Researcher: The target is lipoprotein YteS from Bacillales, and the binder is a 64-residue minibinder. The mutations come in small groups, each made in the best design so far, the parent sequence.

Target sequence: MRNYRLFLLLAFVWITASGCSQEDDKVNILFFSELSADAERDIRSVIPEEAETVQLAFYPFHHEKLMVELAGKTGDLFLVPQEEVANLIDPVAFTKLTDVAADDSSVDAFKREDPDTGNVHVYAIPISAGTEKPLAAFIPNYSEDKEKALAILKALAN

Starting binder sequence: SIFREVFRRLFRKYKLDNPNLRFVFRRLFRIYEKRAEGLGSEEQREVVRRFRELMEFVYRRYKR

Backbone model:
């Protein structure tokens, strides 16, 4: 009872599944907050998730994990506890979000001066996601999918 | 402080001309410097050791 063809087919499926849809068109959204199953489901329902356009990941918040993901350029949109984002903002590393930010005090903590122009911009947006800790969203400047990331950010900020 | 001297040596050693990695390294330095506040000298040396290891890992993996 040797069925090496079935074994080879299973191995082949694993290899081809791994390489078959390796188009990097997906917008990677990284949540650095532990969420209940209900909160994750609510988030998934707000974000239109076509099979090949959006990928969500949910992590507990750890400074090192966040920094490693930023170094690896793995995320297009990051959701991080607000108190942590205010300490991370960098006008060079973060995308300017002034045009989509609320024009009120809710974004004051996320405003910074652009050192090149002297102009003040918003670099993160508070998100009400039903989480125990309030989150803020930012888009790293290295993202090559900023328009899609921005659309998703708007959907989460609603 | 001893953390600033370690950071300057590592930052100079790696010659970071990548703005994203410079941002990451400066934030890691601040995180670890804060963790070392108020610790005894042996505990601080352990924090420095872990900081150095993480910077080397990040550099080697993402230096491009």

Modeller: Nothing described here has been made or tested in a laboratory; the structures and the effects on binding are all computed predictions.

Researcher: Start with F23W/L28V/Y62V. In the parent sequence, F23 on helix 2 packs against the target's L70, D90, A93 and F94, L28 on the same helix meets M67, and Y62 on helix 3 covers A71 and G72. Does this triple mutant confer improved recognition of the target?

Modeller: No, predicted recognition worsens, and by a large margin. The model finds no placement it can trust, so the new contacts of W23, V28 and V62 can't be read. Two of the three mutations shrink a hydrophobic side chain, which may cost contact, but the blame can't be divided. The parent sequence stays.

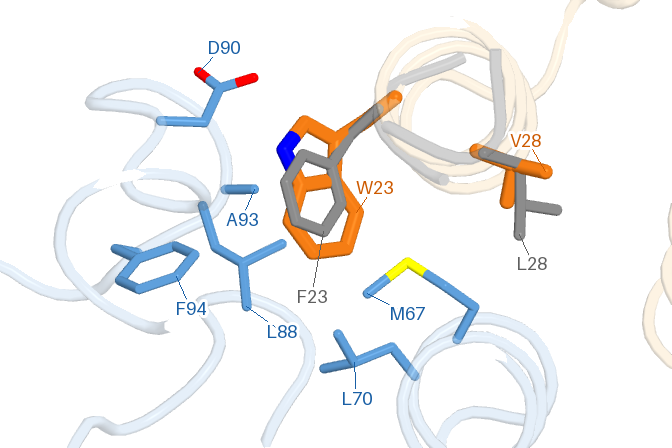
The F23W/L28V mutations in close-up, with the old side chains in gray, the new ones in orange and the target's M67, L70, L88, D90, A93 and F94 in blue. Throughout, dashed lines are the polar contacts of just the one model drawn; the text goes by what most predictions agree on, which may be fewer bonds.

Researcher: Next is N20M/F57A/V58A. N20, on helix 2, hydrogen-bonds to the backbone of the target's L70 and packs on K73. On helix 3, F57 grazes V68, and V58 grazes V68 and A71. If the parent sequence acquires these mutations, which way would binding move?

Modeller: Downward, most likely. M20 gives up the hydrogen bond but gains the target's L70, A93, P140 and Y142. A57 touches nothing steadily, and A58 only brushes A71. The binder also shifts, and R27 loses its hydrogen bond to the backbone of L88. Alanine offers little surface, so the trimmed helix 3 may be part of the problem. The parent sequence is unchanged.

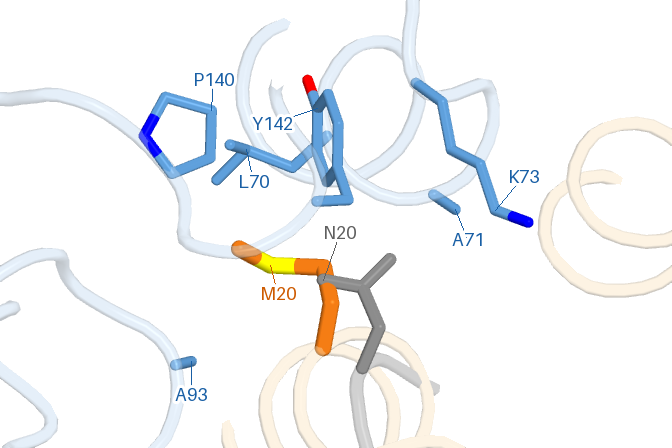
The N20M mutation beside the target's L70, A71, K73, A93, P140 and Y142.

Researcher: Evaluate the effect of N20M/R27M/F57A on affinity. N20 and F57 are as before. R27, on helix 2, packs on the target's M67 and L88, hydrogen-bonds to the backbone of L88 and I89, and forms a salt bridge with D90.

Modeller: No discernible effect on predicted affinity. M20 again reaches L70, A93, P140 and Y142, M27 keeps only M67, and A57 has no steady contact. The greasy contacts of M20 may offset the polar ones lost with R27. The parent sequence is kept.

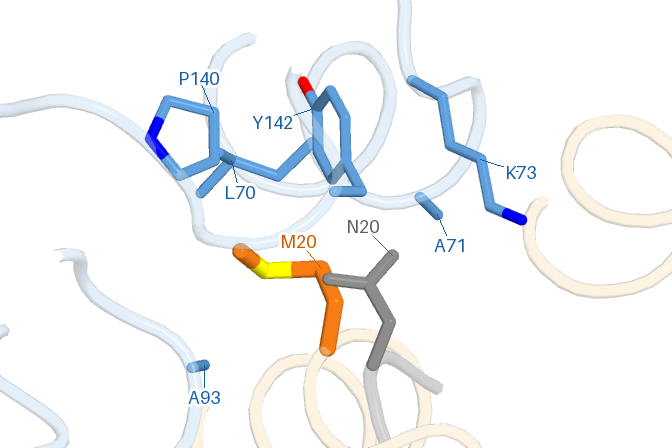
The N20M mutation, here made alongside R27M and F57A, near the target's L70, A71, K73, A93, P140 and Y142.

Researcher: In which direction does L28I/R30Y/Y32F push binding? All three sit on helix 2. L28 packs on the target's M67, R30 just grazes N87, and Y32 both packs on E64 and hydrogen-bonds to it.

Modeller: Downward, and steeply, in the predictions. I28 still meets M67, and Y30 now packs on N87. F32 still packs on E64 but lacks the hydroxyl group, so the hydrogen bond is gone. That loss is a plausible contributor, though the three mutations can't be separated. The parent sequence stands.

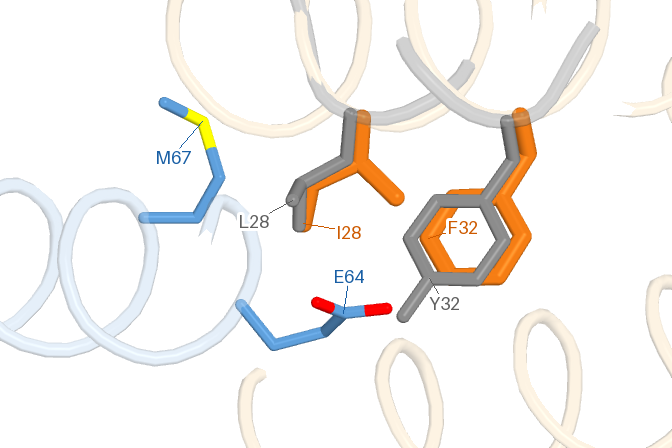
The Y32F/L28I mutations near the target's E64 and M67, with the old binder laid onto the new pose.

Researcher: Is the F23Y/R27I variant a weaker or stronger partner for the target? F23 packs on L70, D90, A93 and F94. R27 has its packing on M67 and L88, its backbone hydrogen bonds and its salt bridge with D90.

Modeller: Stronger, it appears from the predictions. Y23 packs on D90 and A93 and adds a hydrogen bond to the backbone of L88. I27 keeps M67 and L88 without the charge. Tyrosine retains the aromatic ring while adding a polar group, which may suit this mixed patch. The pair is carried forward as the new parent sequence.

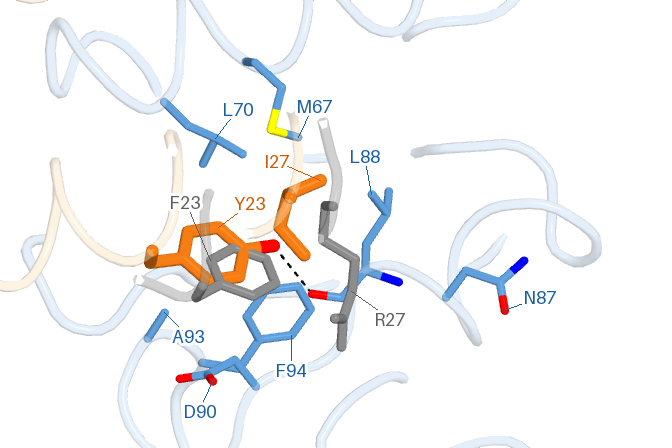
The F23Y/R27I mutations against the target's M67, L70, N87, L88, D90, A93 and F94.

Researcher: If L16V/N18D/E53A went into the binder, would the complex be more or less stable? L16 and N18 lie in the loop before helix 2, and E53 is on helix 3. None has a steady contact with the target.

Modeller: More stable, by prediction. D18 forms a salt bridge with the target's K73, while V16 and A53 still touch nothing. Elsewhere, R61 on helix 3 gains packing on V68 and a salt bridge with E69, as Y62 leaves A71 and G72. An acid facing a lysine is a sensible match, though the other two mutations came with it. All three are carried forward into the parent sequence.

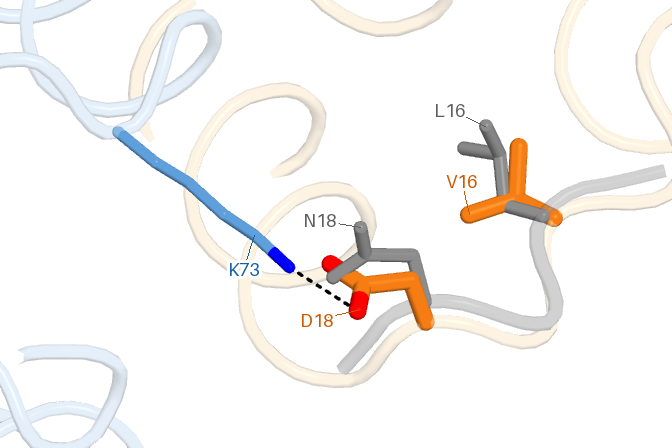
The N18D/L16V mutations near the target's K73, with the old binder laid onto the new pose.

Researcher: Does L21I/R64L confer improved recognition? L21, on helix 2, grazes the target's A71, and R64, at the end of the chain, has no steady contact.

Modeller: No, predicted recognition worsens. I21 packs more firmly on A71, and L64 still touches nothing. But R61 loses both V68 and its salt bridge with E69, which may outweigh the gain. The parent sequence remains.

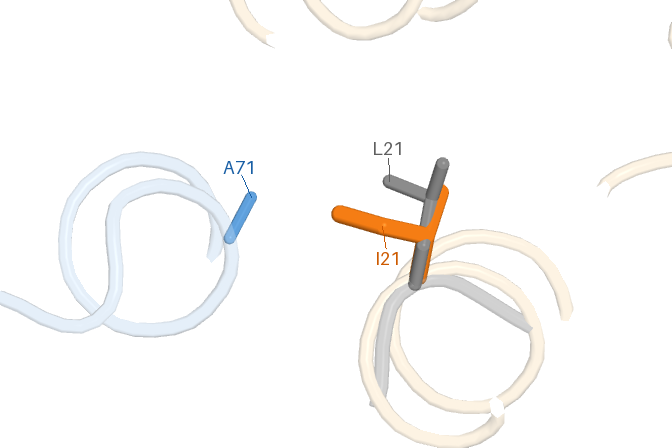
The L21I mutation beside the target's A71.

Researcher: Suppose the parent sequence acquires D18Y/L54M. D18 holds its salt bridge with K73, and L54, on helix 3, packs on E64. Which direction would binding move?

Modeller: Downward, most likely, and far. Y18 has no steady contact, while M54 still packs on E64. The binder shifts, and Y23 loses M67 and L88. Tyrosine carries no negative charge to pair with the lysine, a likely part of the cost. The parent sequence is retained.

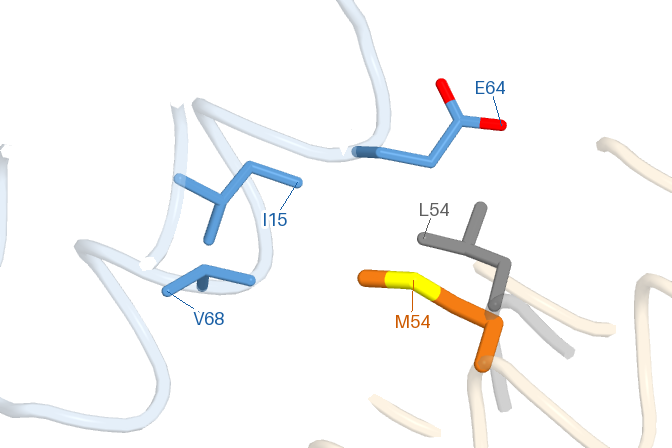
The L54M mutation near the target's I15, E64 and V68.

Researcher: Evaluate the effect of Y23L/A53G/F57L on affinity. Y23 packs on M67, L88, D90, A93 and F94 and hydrogen-bonds to the backbone of L88. A53 touches nothing, and F57 packs on V68.

Modeller: Predicted affinity decreases sharply. L23 meets only L70, L88 and F94, G53 touches nothing, and L57 loses V68. The pose shifts, and the salt bridge between D18 and K73 disappears. Leucine has neither a ring nor a hydroxyl, which may explain some of the loss at position 23. The parent sequence is unaltered.

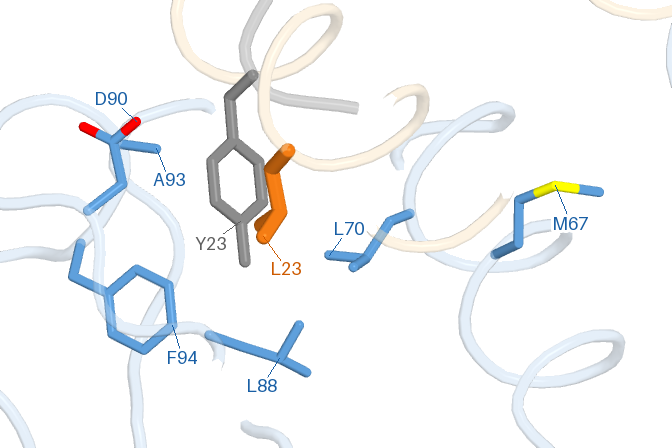
The Y23L mutation among the target's M67, L70, L88, D90, A93 and F94.

Researcher: In which direction does R35F/R50K push binding? R35, on helix 2, forms a salt bridge with the target's E64, and R50, on helix 3, grazes L9.

Modeller: Strongly downward, in the predictions. F35 packs on the target's Y4 and F7 instead, and K50 packs on L8. Phenylalanine can't pair with the charge on E64, so new greasy contacts may not make up for the lost salt bridge. The parent sequence stays in place.

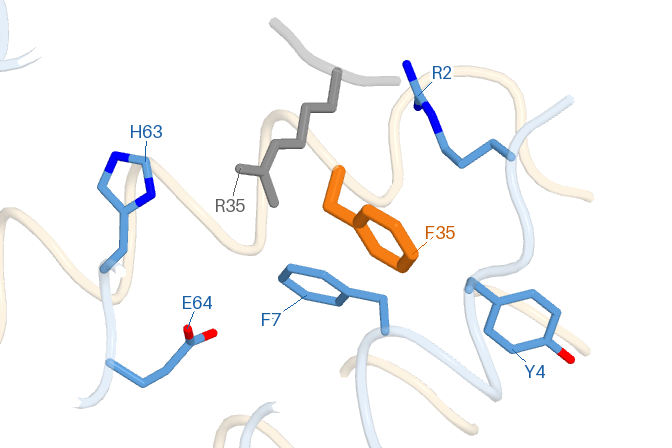
The R35F mutation near the target's R2, Y4, F7, H63 and E64.

Researcher: Is the N20Y/R64W variant a weaker or stronger partner? N20 now packs on Y142 and keeps its hydrogen bond to the backbone of L70. R64 is free of the target.

Modeller: Much weaker, it appears from the predictions. Y20 packs on L70, A93, P140 and Y142, and W64 finds K73. Yet the binder shifts, Y23 loses M67, and R61 loses V68 and E69. Two bulky aromatics may not fit without moving the rest. The parent sequence is kept as it was.

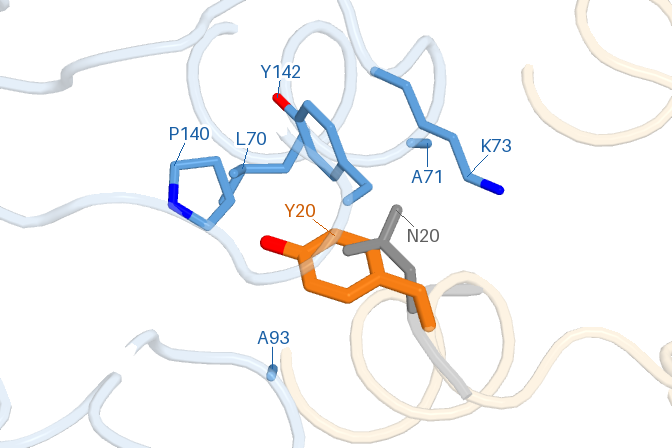
The N20Y mutation among the target's L70, A71, K73, A93, P140 and Y142.

Researcher: With L21D/I31L, would the complex be more or less stable? Both are on helix 2. L21 grazes A71, and I31 packs on H63.

Modeller: Far less stable, by prediction. D21 forms a salt bridge with K73, and L31 packs on L66, M67 and L88, but the binder sits in a different pose. The new contacts look reasonable on their own and don't explain the drop. The parent sequence holds.

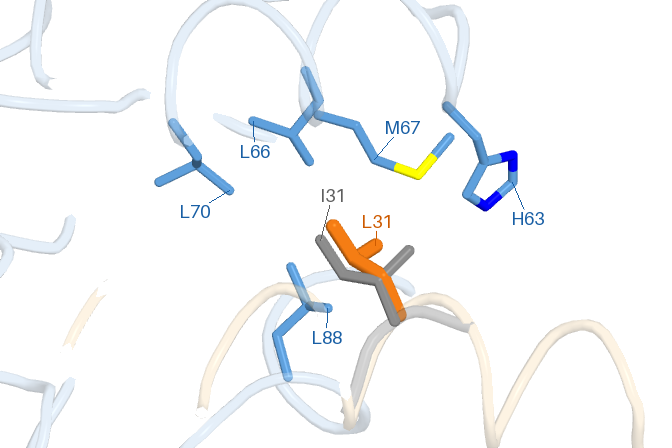
The I31L mutation near the target's H63, L66, M67, L70 and L88, with the old binder laid onto the new pose.

Researcher: Does R30Q/A53K confer improved recognition? R30 now hydrogen-bonds to the backbone of N87, and A53 has no contact.

Modeller: No; predicted recognition is essentially unaffected. Neither Q30 nor K53 touches the target steadily, though N20 regains K73. The hydrogen bond from R30 may therefore contribute little. The parent sequence doesn't change.

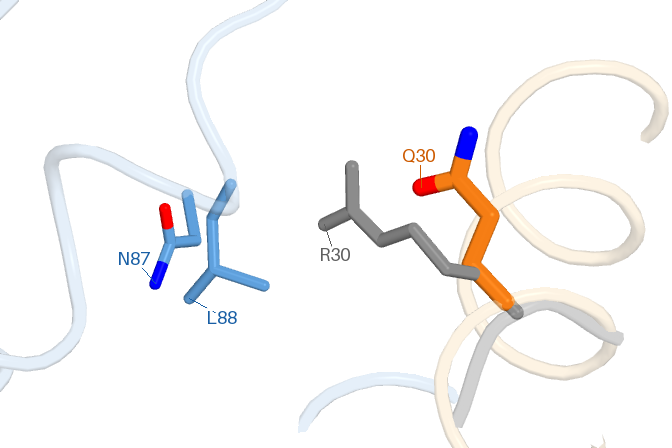
The R30Q mutation beside the target's N87 and L88.

Researcher: If the parent sequence acquires R35Y/R61F, which way would binding move? R35 has its salt bridge with E64. R61 packs on V68 and forms a salt bridge with E69.

Modeller: Downward, most likely, by a wide margin. Y35 keeps a hydrogen bond to E64, and F61 still packs on V68, but both salt bridges are gone. Losing two positive charges opposite two acids is a plausible cause. The parent sequence is untouched.

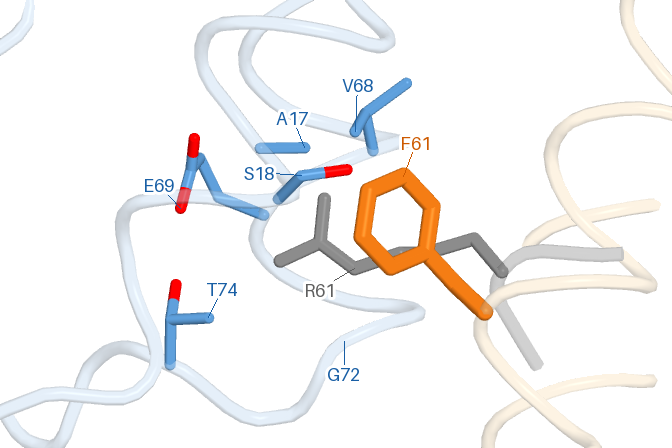
The R61F mutation near the target's A17, S18, V68, E69, G72 and T74.

Researcher: Evaluate the effect of N20M/F29L on affinity. N20 has its hydrogen bond to the backbone of L70 and its packing on Y142. F29, also on helix 2, has no steady contact.

Modeller: Predicted affinity increases. M20 packs on L70, A93 and Y142, L29 still touches nothing, and Y32 loses its packing on E64. Methionine may suit this largely greasy pocket, but F29L could also matter. Both mutations are carried forward in a new parent sequence.

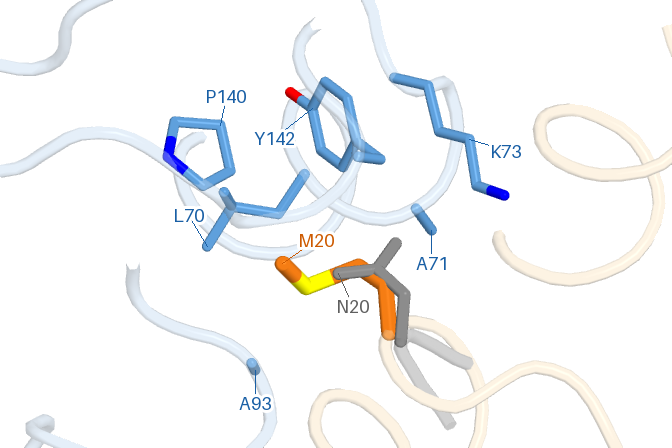
The N20M mutation, made together with F29L, near the target's L70, A71, K73, A93, P140 and Y142.

Researcher: In which direction does V24L/I31H push binding? V24, on helix 2, packs on M67, L70 and A71, and I31 packs on H63.

Modeller: Sharply downward, in the predictions. L24 keeps all three contacts, and H31 packs on H63 while hydrogen-bonding to H63 and E64. However, D18 loses K73 and Y23 loses M67. Those losses may matter, but the contacts don't fully account for the size of the fall. The parent sequence with N20M/F29L remains.

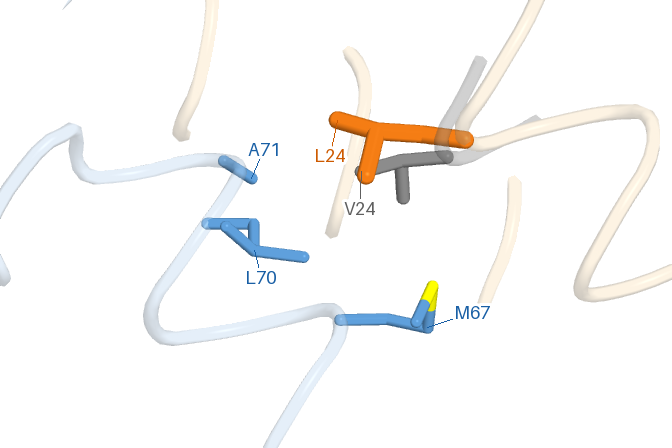
The V24L mutation against the target's M67, L70 and A71.

Researcher: Which design finishes as the overall best?

Modeller: The one carrying F23Y/R27I, L16V/N18D/E53A and N20M/F29L. It is predicted to bind far better than the starting design, with a confidently modelled interface.

Final binder sequence: SIFREVFRRLFRKYKVDDPMLRYVFRILLRIYEKRAEGLGSEEQREVVRRFRALMEFVYRRYKR

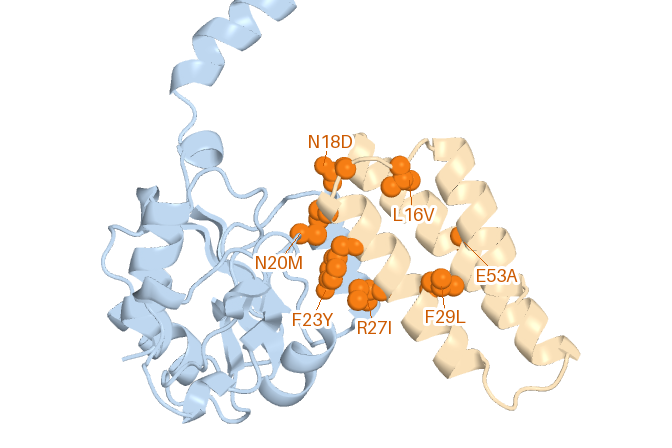
The whole final complex, with the target in pale blue, the binder in pale orange and the side chains that differ from the start shown as orange spheres.

Researcher: So what does this target want from a binder?

Modeller: The predictions favor a greasy helix 2 edged with well-placed charges. Position 23 does best as tyrosine, which packs around L88, D90, A93 and F94 and hydrogen-bonds to the backbone of L88; the variants with tryptophan or leucine there fall far. Position 20 accepts methionine, though its results vary with its companions, and the tyrosine variant does badly. Position 27 tolerates the loss of its arginine, with isoleucine in the best design. Valine at 24 and isoleucine at 31 are safest left alone.

The charges should answer the target's own: an acid at 18 for K73, and arginines at 35 and 61 for E64 and E69. Avoid replacing those arginines with aromatics. Position 30 looks more forgiving, since glutamine costs nothing visible, at least alongside A53K. Avoid judging a mutation by its new contacts alone, because several variants gain contacts and still drop. Every mutation here came with at least one other, so each of these lessons is a lean, not a proof.